Mutations in a minibinder designed against an AMP-binding enzyme C-terminal domain

The target is the AMP-binding enzyme C-terminal domain-containing protein from delta proteobacterium NaphS2.

Target sequence: MSALEIEEVLRTHALVAEIAVVGKKDPQWGERVCAAVVLKEGAATTRDELRKWGKEMLAPYKVPSMVIFVNDLPRNPMGKVVKATVRNLFQE

Starting binder sequence: HSGEERERRRRERLARRGLELLLRYLRRRGLSVDEMLREARAYAAEQAARFPSYRRAFDRVMAEIERALQ

Folding the sequences together gives this model.
């Protein structure tokens, strides 16, 4: 799974400011694609709308099955998103 | 024929949806019509550059929007 490809495509959505994509192991599906999304200030949309955008641009298995909206993405001092911390946001 | 036309309509629907989402957002943010059009043109150009197969769709929808708002 190429998280970078998925992020680059979904970042083109008009209301997306930042996005981080992580994979999470799933006994039933193998690996679930999960997206944590920061929307532009004052923007509102739904998980389904964002997934619909992704369905037009990505192969079905690359479209995030889980999407959450967050205020900020966790970053290290170098400015890079900490994927492990992002992954913890999708614990079930 | 029908496959090619179906793809053209699909791309136009995506382009229209993206631009409608952007314009609604910008209107709620209080931008003037001129400001909204400037942002929409930039967005459409960026999409066309990133996804060349969508260029015609974004160009056509953007032309429709410019006619409707000006």
């Amino acid at each position: 799974m190429s998280a970078l490809e998925i992020e680059e495509v979904l970042r083109t959505h008009a209301l997306v400011a930042e996005i981080a994509v992580v994979g999470k192991k799933d006994p039933q599906w193998g690996e679930r694609v999960c997206a944590a999304v920061v929307l532009k200030e004052g923007a509102a949309t739904t998980r389904d709308e964002l997934r619909k955008w992704g369905k037009e641009m990505l192969a079905p298995y690359k479209v995030p099955s889980m999407v959450i909206f967050v205020n900020d993405l966790p970053r290290n001092p170098m400015g890079k998103v900490v994927k492990a911390t992002v992954r913890n946001l999708f614990q079930e | 024929h029908s496959g090619e036309e179906r793809e053209r309509r699909r791309r136009e629907r995506l382009a229209r949806r993206g631009l409608e989402l952007l314009l609604r957002y910008l209107r709620r943010r209080g931008l003037s019509v001129d400001e909204m059009l400037r942002e929409a043109r930039a967005y459409a150009a960026e999409q066309a550059a990133r996804f060349p197969s969508y260029r015609r769709a974004f160009d056509r929808v953007m032309a429709e929007i410019e006619r409707a708002l000006q």

All structures and effects reported here are computed predictions, and none has been checked by experiment.

The first variant is R17K, in the binder's first helix, where the arginine forms a salt bridge with target E49. The modelled interaction gets weaker, so the starting design remains the current lead. Lysine keeps the bridge and rests against E49, but it also lies near the like charge of target K52, and binder R10 loses its packing against target E56. Positive charge alone apparently does not replace the longer arginine.

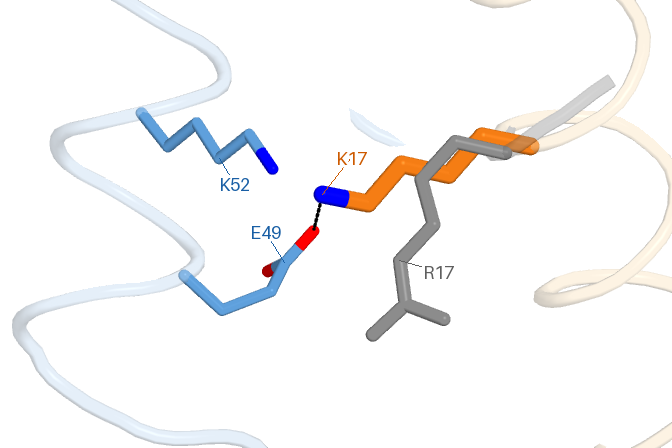
R17K near target E49 and K52, with the old side chain in gray, the new one in orange and target residues in blue. Only one of the repeated predictions is pictured each time, with dashes for its possible hydrogen bonds; the text follows the consensus of the predictions, so the two can differ.

L21K places a charge in the same helix, at a leucine that only grazes target H13, L15 and E49. The predicted effect is strongly negative. The model no longer finds a reliable placement for the binder, perhaps because lysine is costly to shelter where a nonpolar side chain sat between the proteins.

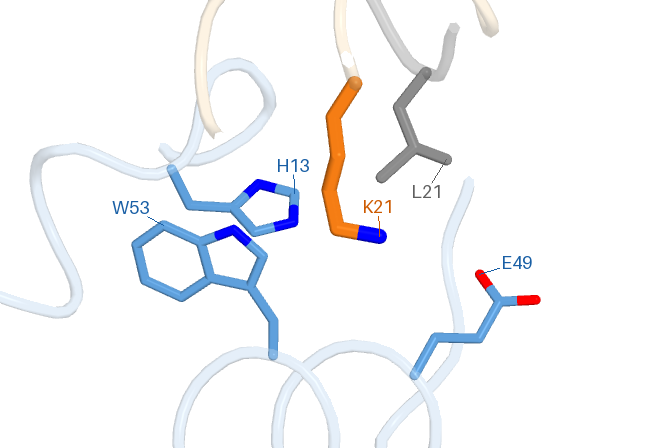
L21K with target H13, E49 and W53.

R17I exchanges the arginine that pairs with target E49 for a branched hydrocarbon. This is predicted to be harmful. Isoleucine makes no persistent contact with the target, and is probably too short and too nonpolar to engage this charged patch.

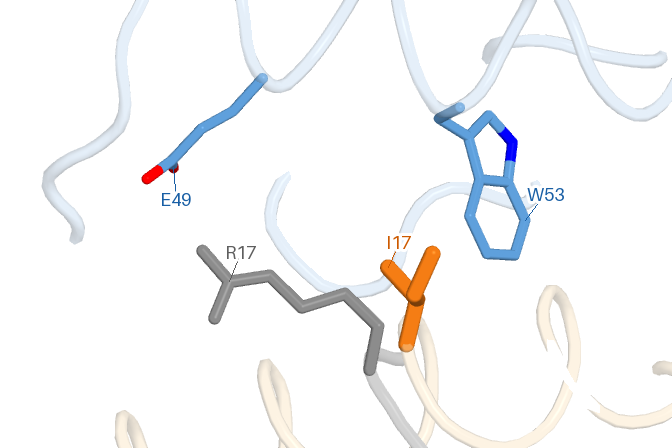
R17I with target E49 and W53.

In the binder's second helix, R50H alters a residue that lightly brushes target E8, V9 and T12. The modelled interaction is essentially unchanged, and the mutation is not kept. Histidine settles against target T12, but that contact brings no evident benefit.

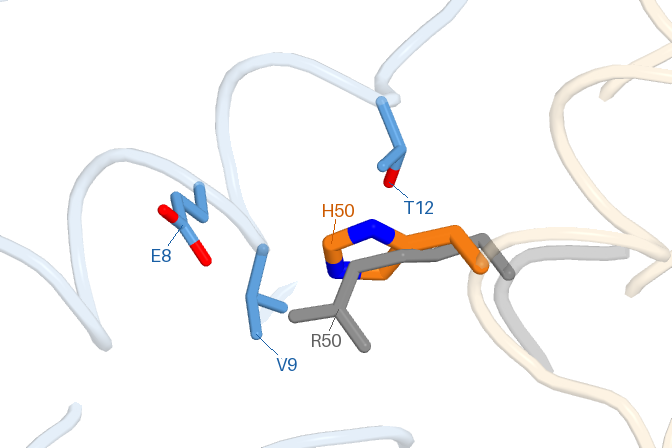
R50H with target E8, V9 and T12.

R10T shortens a first-helix arginine that lies against target E56 and forms a salt bridge with it. A large predicted loss follows, and the binder's position becomes uncertain. Threonine has neither the reach nor the charge to pair with the glutamate, which suggests that this pair anchors one end of the interface.

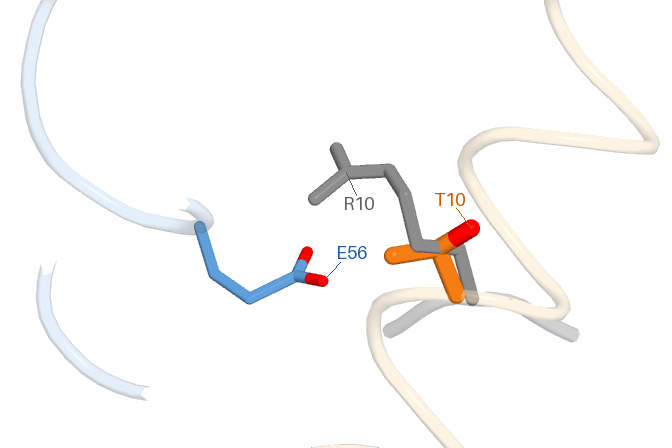
R10T, overlaid on the earlier design's pose, with target E56.

Y43L replaces a second-helix tyrosine that hydrogen-bonds to the backbone of target T12 and rests on target A14. The variant is expected to be a much weaker binder, and no dependable complex emerges. Leucine is hydrophobic but lacks both the flat ring and the hydroxyl, so it probably cannot reproduce either contact well.

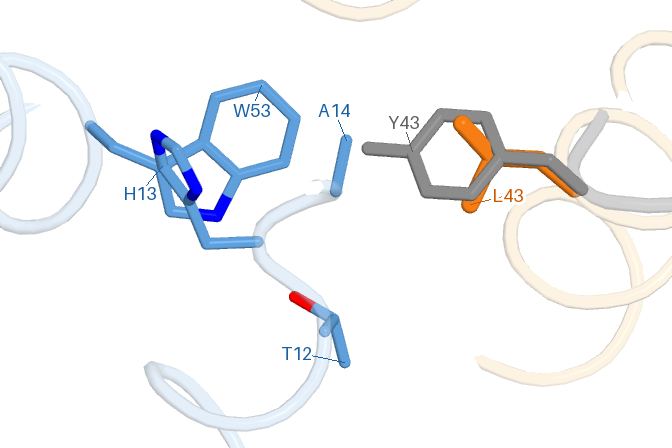
Y43L, overlaid on the earlier design's pose, with target T12, H13, A14 and W53.

R50K keeps the positive charge at the position that skims target E8, V9 and T12. It is predicted to be harmless but no improvement, and the current lead stands. Lysine gains a salt bridge with target E8 and contact with T12. With arginine, histidine and lysine performing alike, this position seems peripheral, and an exposed salt bridge may barely repay the water it displaces.

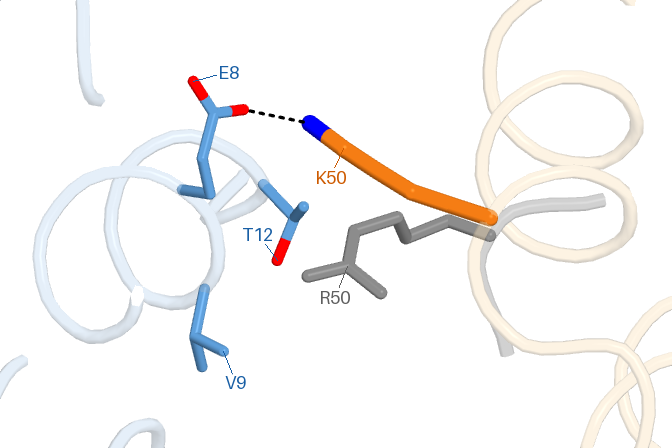
R50K with target E8, V9 and T12.

R29G removes a first-helix side chain at a position that hydrogen-bonds to the backbone of target E41. The modelled interaction gets much weaker, with no trustworthy binding arrangement. Glycine cannot reach across to this target loop, and its flexibility may also loosen the binder's helix.

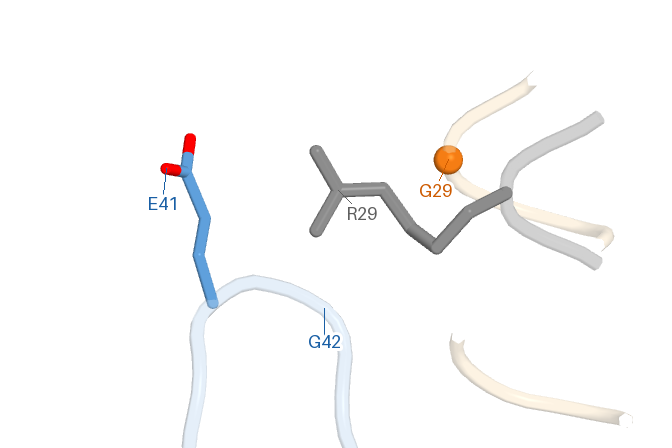
R29G with target E41 and G42.

G18M adds a side chain within the first helix, where glycine has only marginal contact with target A14 and W53. The result is a predicted gain, and this variant becomes the current lead. Methionine lies against target H13 and W53, although binder L14 loses contact with target M57 and binder L22 with target A14. The flexible, nonpolar side chain likely fills a gap beside the aromatic rings, and methionine also favors a helix more than glycine does.

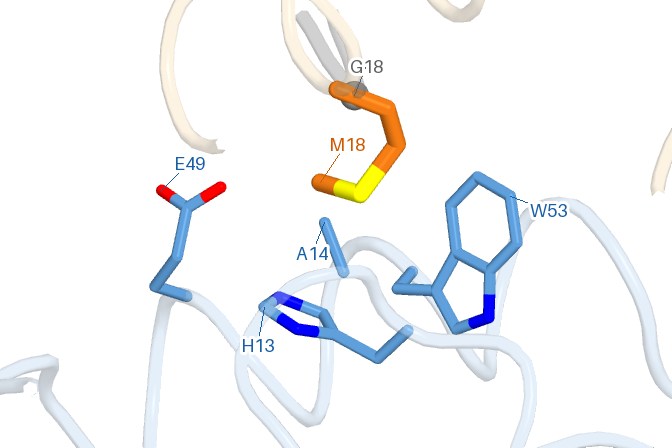
G18M with target H13, A14, E49 and W53.

R17L is made in this new background, where the arginine bridges to target E49 and lies against the similarly charged target K52. The mutation is predicted to be very harmful, leaving the binder without a well-defined placement. Together with the lysine and isoleucine variants, this suggests that the site needs arginine's combination of length and a broad, charged tip.

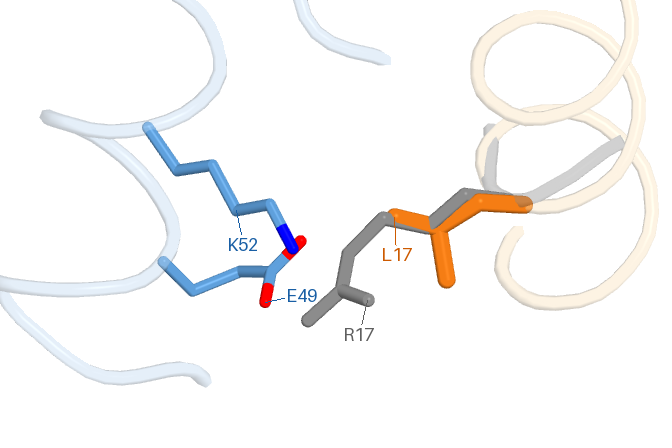
R17L, overlaid on the earlier design's pose, with target E49 and K52.

M18E substitutes an acid for the methionine that contacts target H13 and W53. The predicted effect is sharply negative, and the model cannot settle on a complex. Glutamate is similar in length, but it would probably bury a charge against the tryptophan, not far from the acidic target E49. Filling this space seems useful only with suitable chemistry.

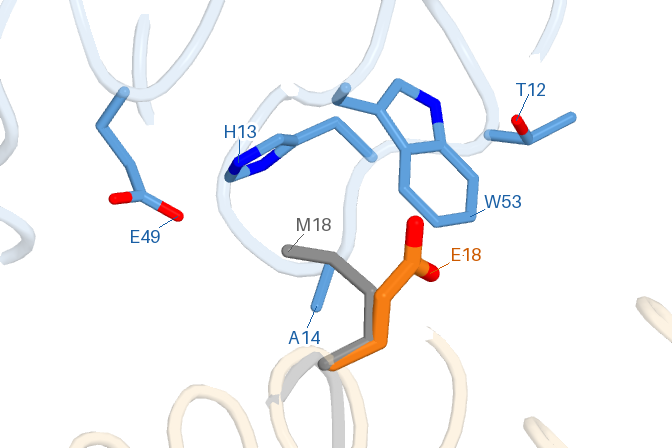
M18E, overlaid on the earlier design's pose, with target T12, H13, A14, E49 and W53.

Y25F removes the hydroxyl from a first-helix tyrosine that nestles against target L15, K40, E41, G42 and A43 and hydrogen-bonds to the E41 backbone. The modelled interaction weakens greatly, and the binding geometry becomes unreliable. Because the ring is preserved, the hydroxyl and its hydrogen bond are the likely missing ingredients.

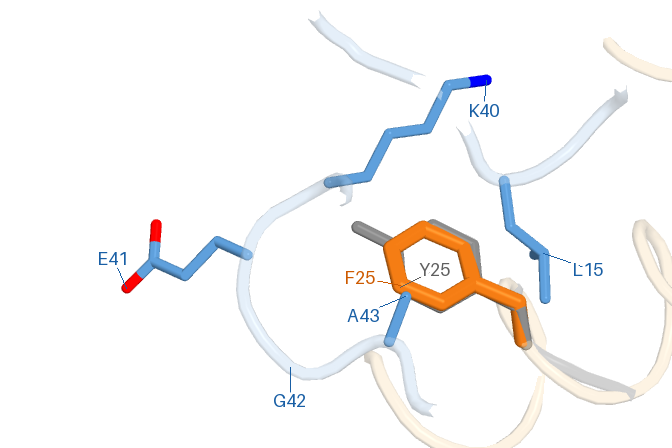
Y25F, overlaid on the earlier design's pose, with target L15, K40, E41, G42 and A43.

Y25M puts a flexible, nonpolar chain in place of the same tyrosine, which sits between target L15 and the loop from K40 to A43. This too is a large predicted loss, with no clear placement on the target. Methionine offers neither the hydroxyl nor a broad face for the loop to rest on, so hydrophobicity appears insufficient.

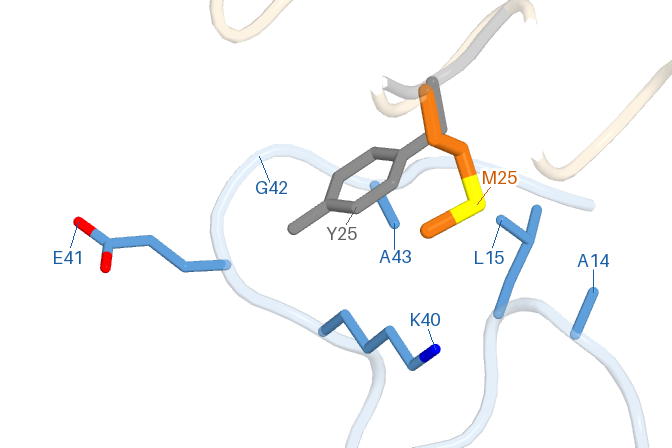
Y25M, overlaid on the earlier design's pose, with target A14, L15 and K40 to A43.

R28S changes a first-helix arginine that has no persistent contact with the target. The variant is expected to be a stronger binder and becomes the current lead, now carrying G18M and R28S. Serine makes no lasting contact either, so the interface contacts do not explain the gain.

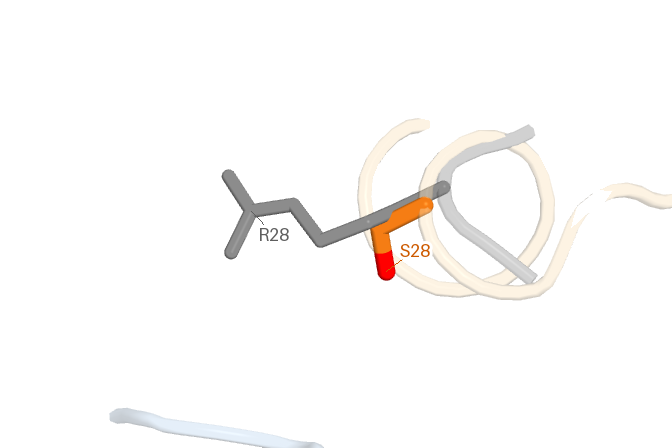
R28S, with no target residue close enough to be drawn.

Y25Q offers a polar amide in place of the tyrosine that contacts target L15 and the loop around target E41. The predicted effect is strongly negative, and the complex is again poorly defined. Glutamine can form hydrogen bonds but is shorter and more flexible. The substitutions here together suggest that the site needs a rigid ring holding a hydroxyl at the proper distance.

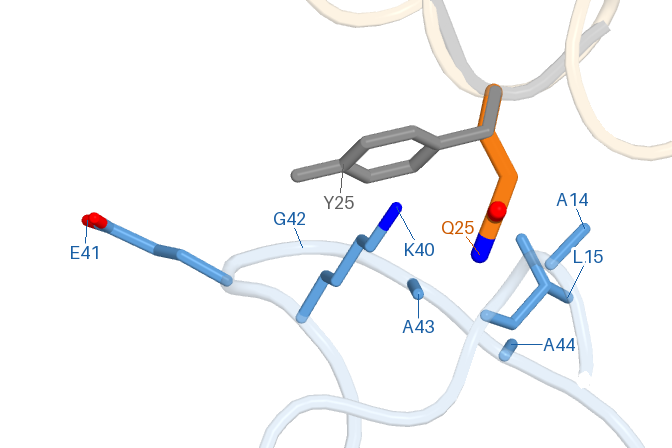
Y25Q, overlaid on the earlier design's pose, with target A14, L15 and K40 to A44.

L14A trims a first-helix leucine that lies against target W53 and E56. The modelled interaction gets stronger, and the mutation joins G18M and R28S in the current lead. The new alanine retains contact with target E56 but not W53, while binder M18 gains contact with target A14. A smaller residue one turn away may let the methionine seat better, though whether alanine would help without M18 is untested.

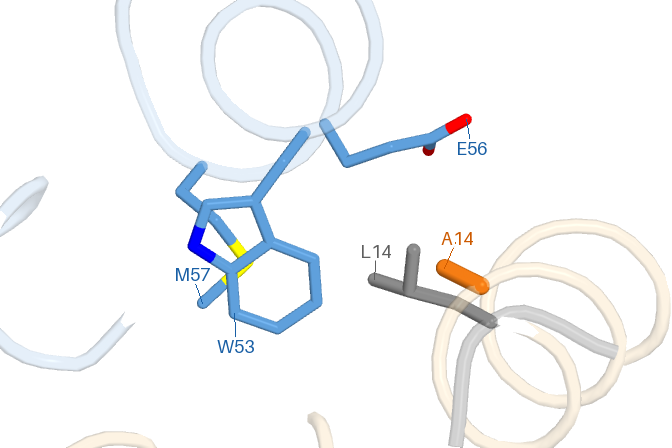
L14A with target W53, E56 and M57.

Q47N shortens a second-helix glutamine that hydrogen-bonds to the target T12 backbone in the starting design but only grazes target T12 and W53 in the current lead. The mutation is predicted to be very harmful, and no credible binding arrangement remains. Such light contacts do not account for so large an effect, although asparagine's shorter reach and poorer fit to helices may contribute.

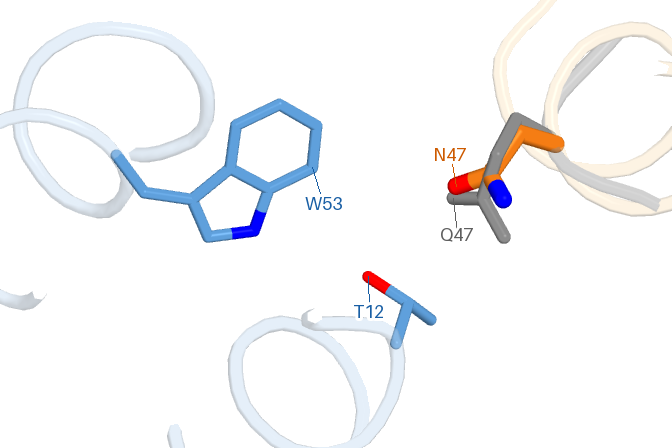
Q47N, overlaid on the earlier design's pose, with target T12 and W53.

F58E introduces an acid in the binder's third helix, at a phenylalanine that makes only glancing contact with target W53. The variant is expected to be a far weaker binder, and the model cannot place it with any certainty. The phenylalanine may chiefly support the binder's own hydrophobic core, where a charge could disturb the arrangement of the helices.

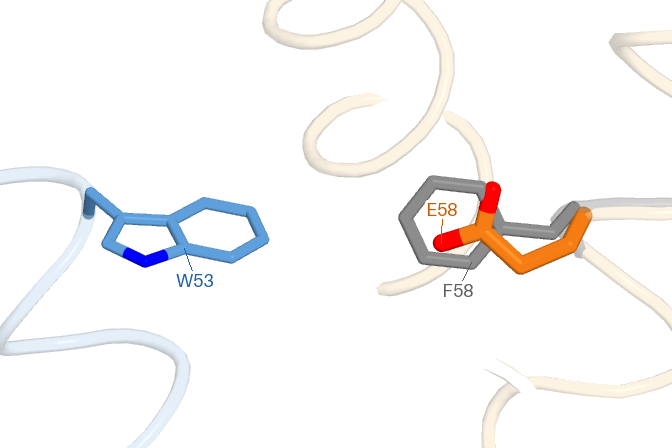
F58E, overlaid on the earlier design's pose, with target W53.

The best design overall carries L14A, G18M and R28S. It is expected to be a much stronger binder than the starting design, and its interface is modelled with confidence.

Best design sequence: HSGEERERRRRERAARRMLELLLRYLRSRGLSVDEMLREARAYAAEQAARFPSYRRAFDRVMAEIERALQ

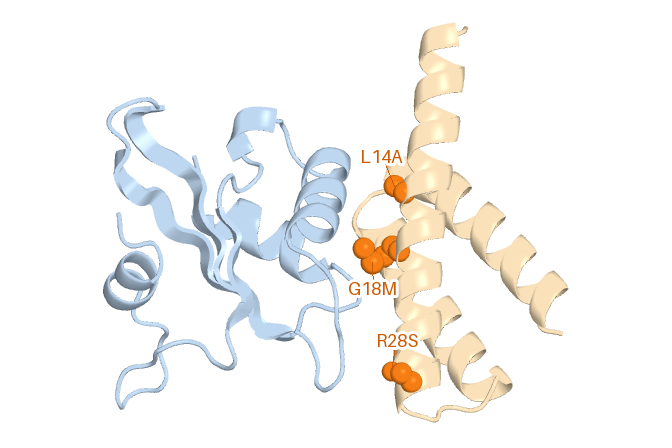
The final complex, with the target in pale blue, the binder in pale orange and the side chains that differ from the start as orange spheres.

The predictions favor a binder with a nonpolar center and well-placed polar contacts around it. At the center, they favor methionine at binder position 18 against target H13, A14 and W53, with a small alanine at binder position 14 beside it. Binder L21 rests against target E49, and binder L22 against target A14. Tyrosines that combine packing with hydrogen bonds to the target backbone are preferred at binder position 25, facing target E41, and position 43, facing target T12 and A14. Binder F51 covers target V9, T12 and M57, while binder Y54 contacts target M57 and hydrogen-bonds to the target E56 backbone, although neither binder residue was varied.

Arginine is favored at binder positions 10 and 29, which form salt bridges with target E56 and E41 in the best design. It is also preferred at binder position 17, although there it ends up against target K52 without its earlier bridge to target E49. Binder position 50 tolerates histidine or lysine, and serine is favored over arginine at binder position 28 for reasons that remain unclear. The predictions argue against introducing charge at binder positions 18, 21 and 58, replacing Y25 or Y43, or shortening Q47 or the interface arginines at positions 10, 17 and 29. They also caution that a residue with little target contact is not necessarily free to change.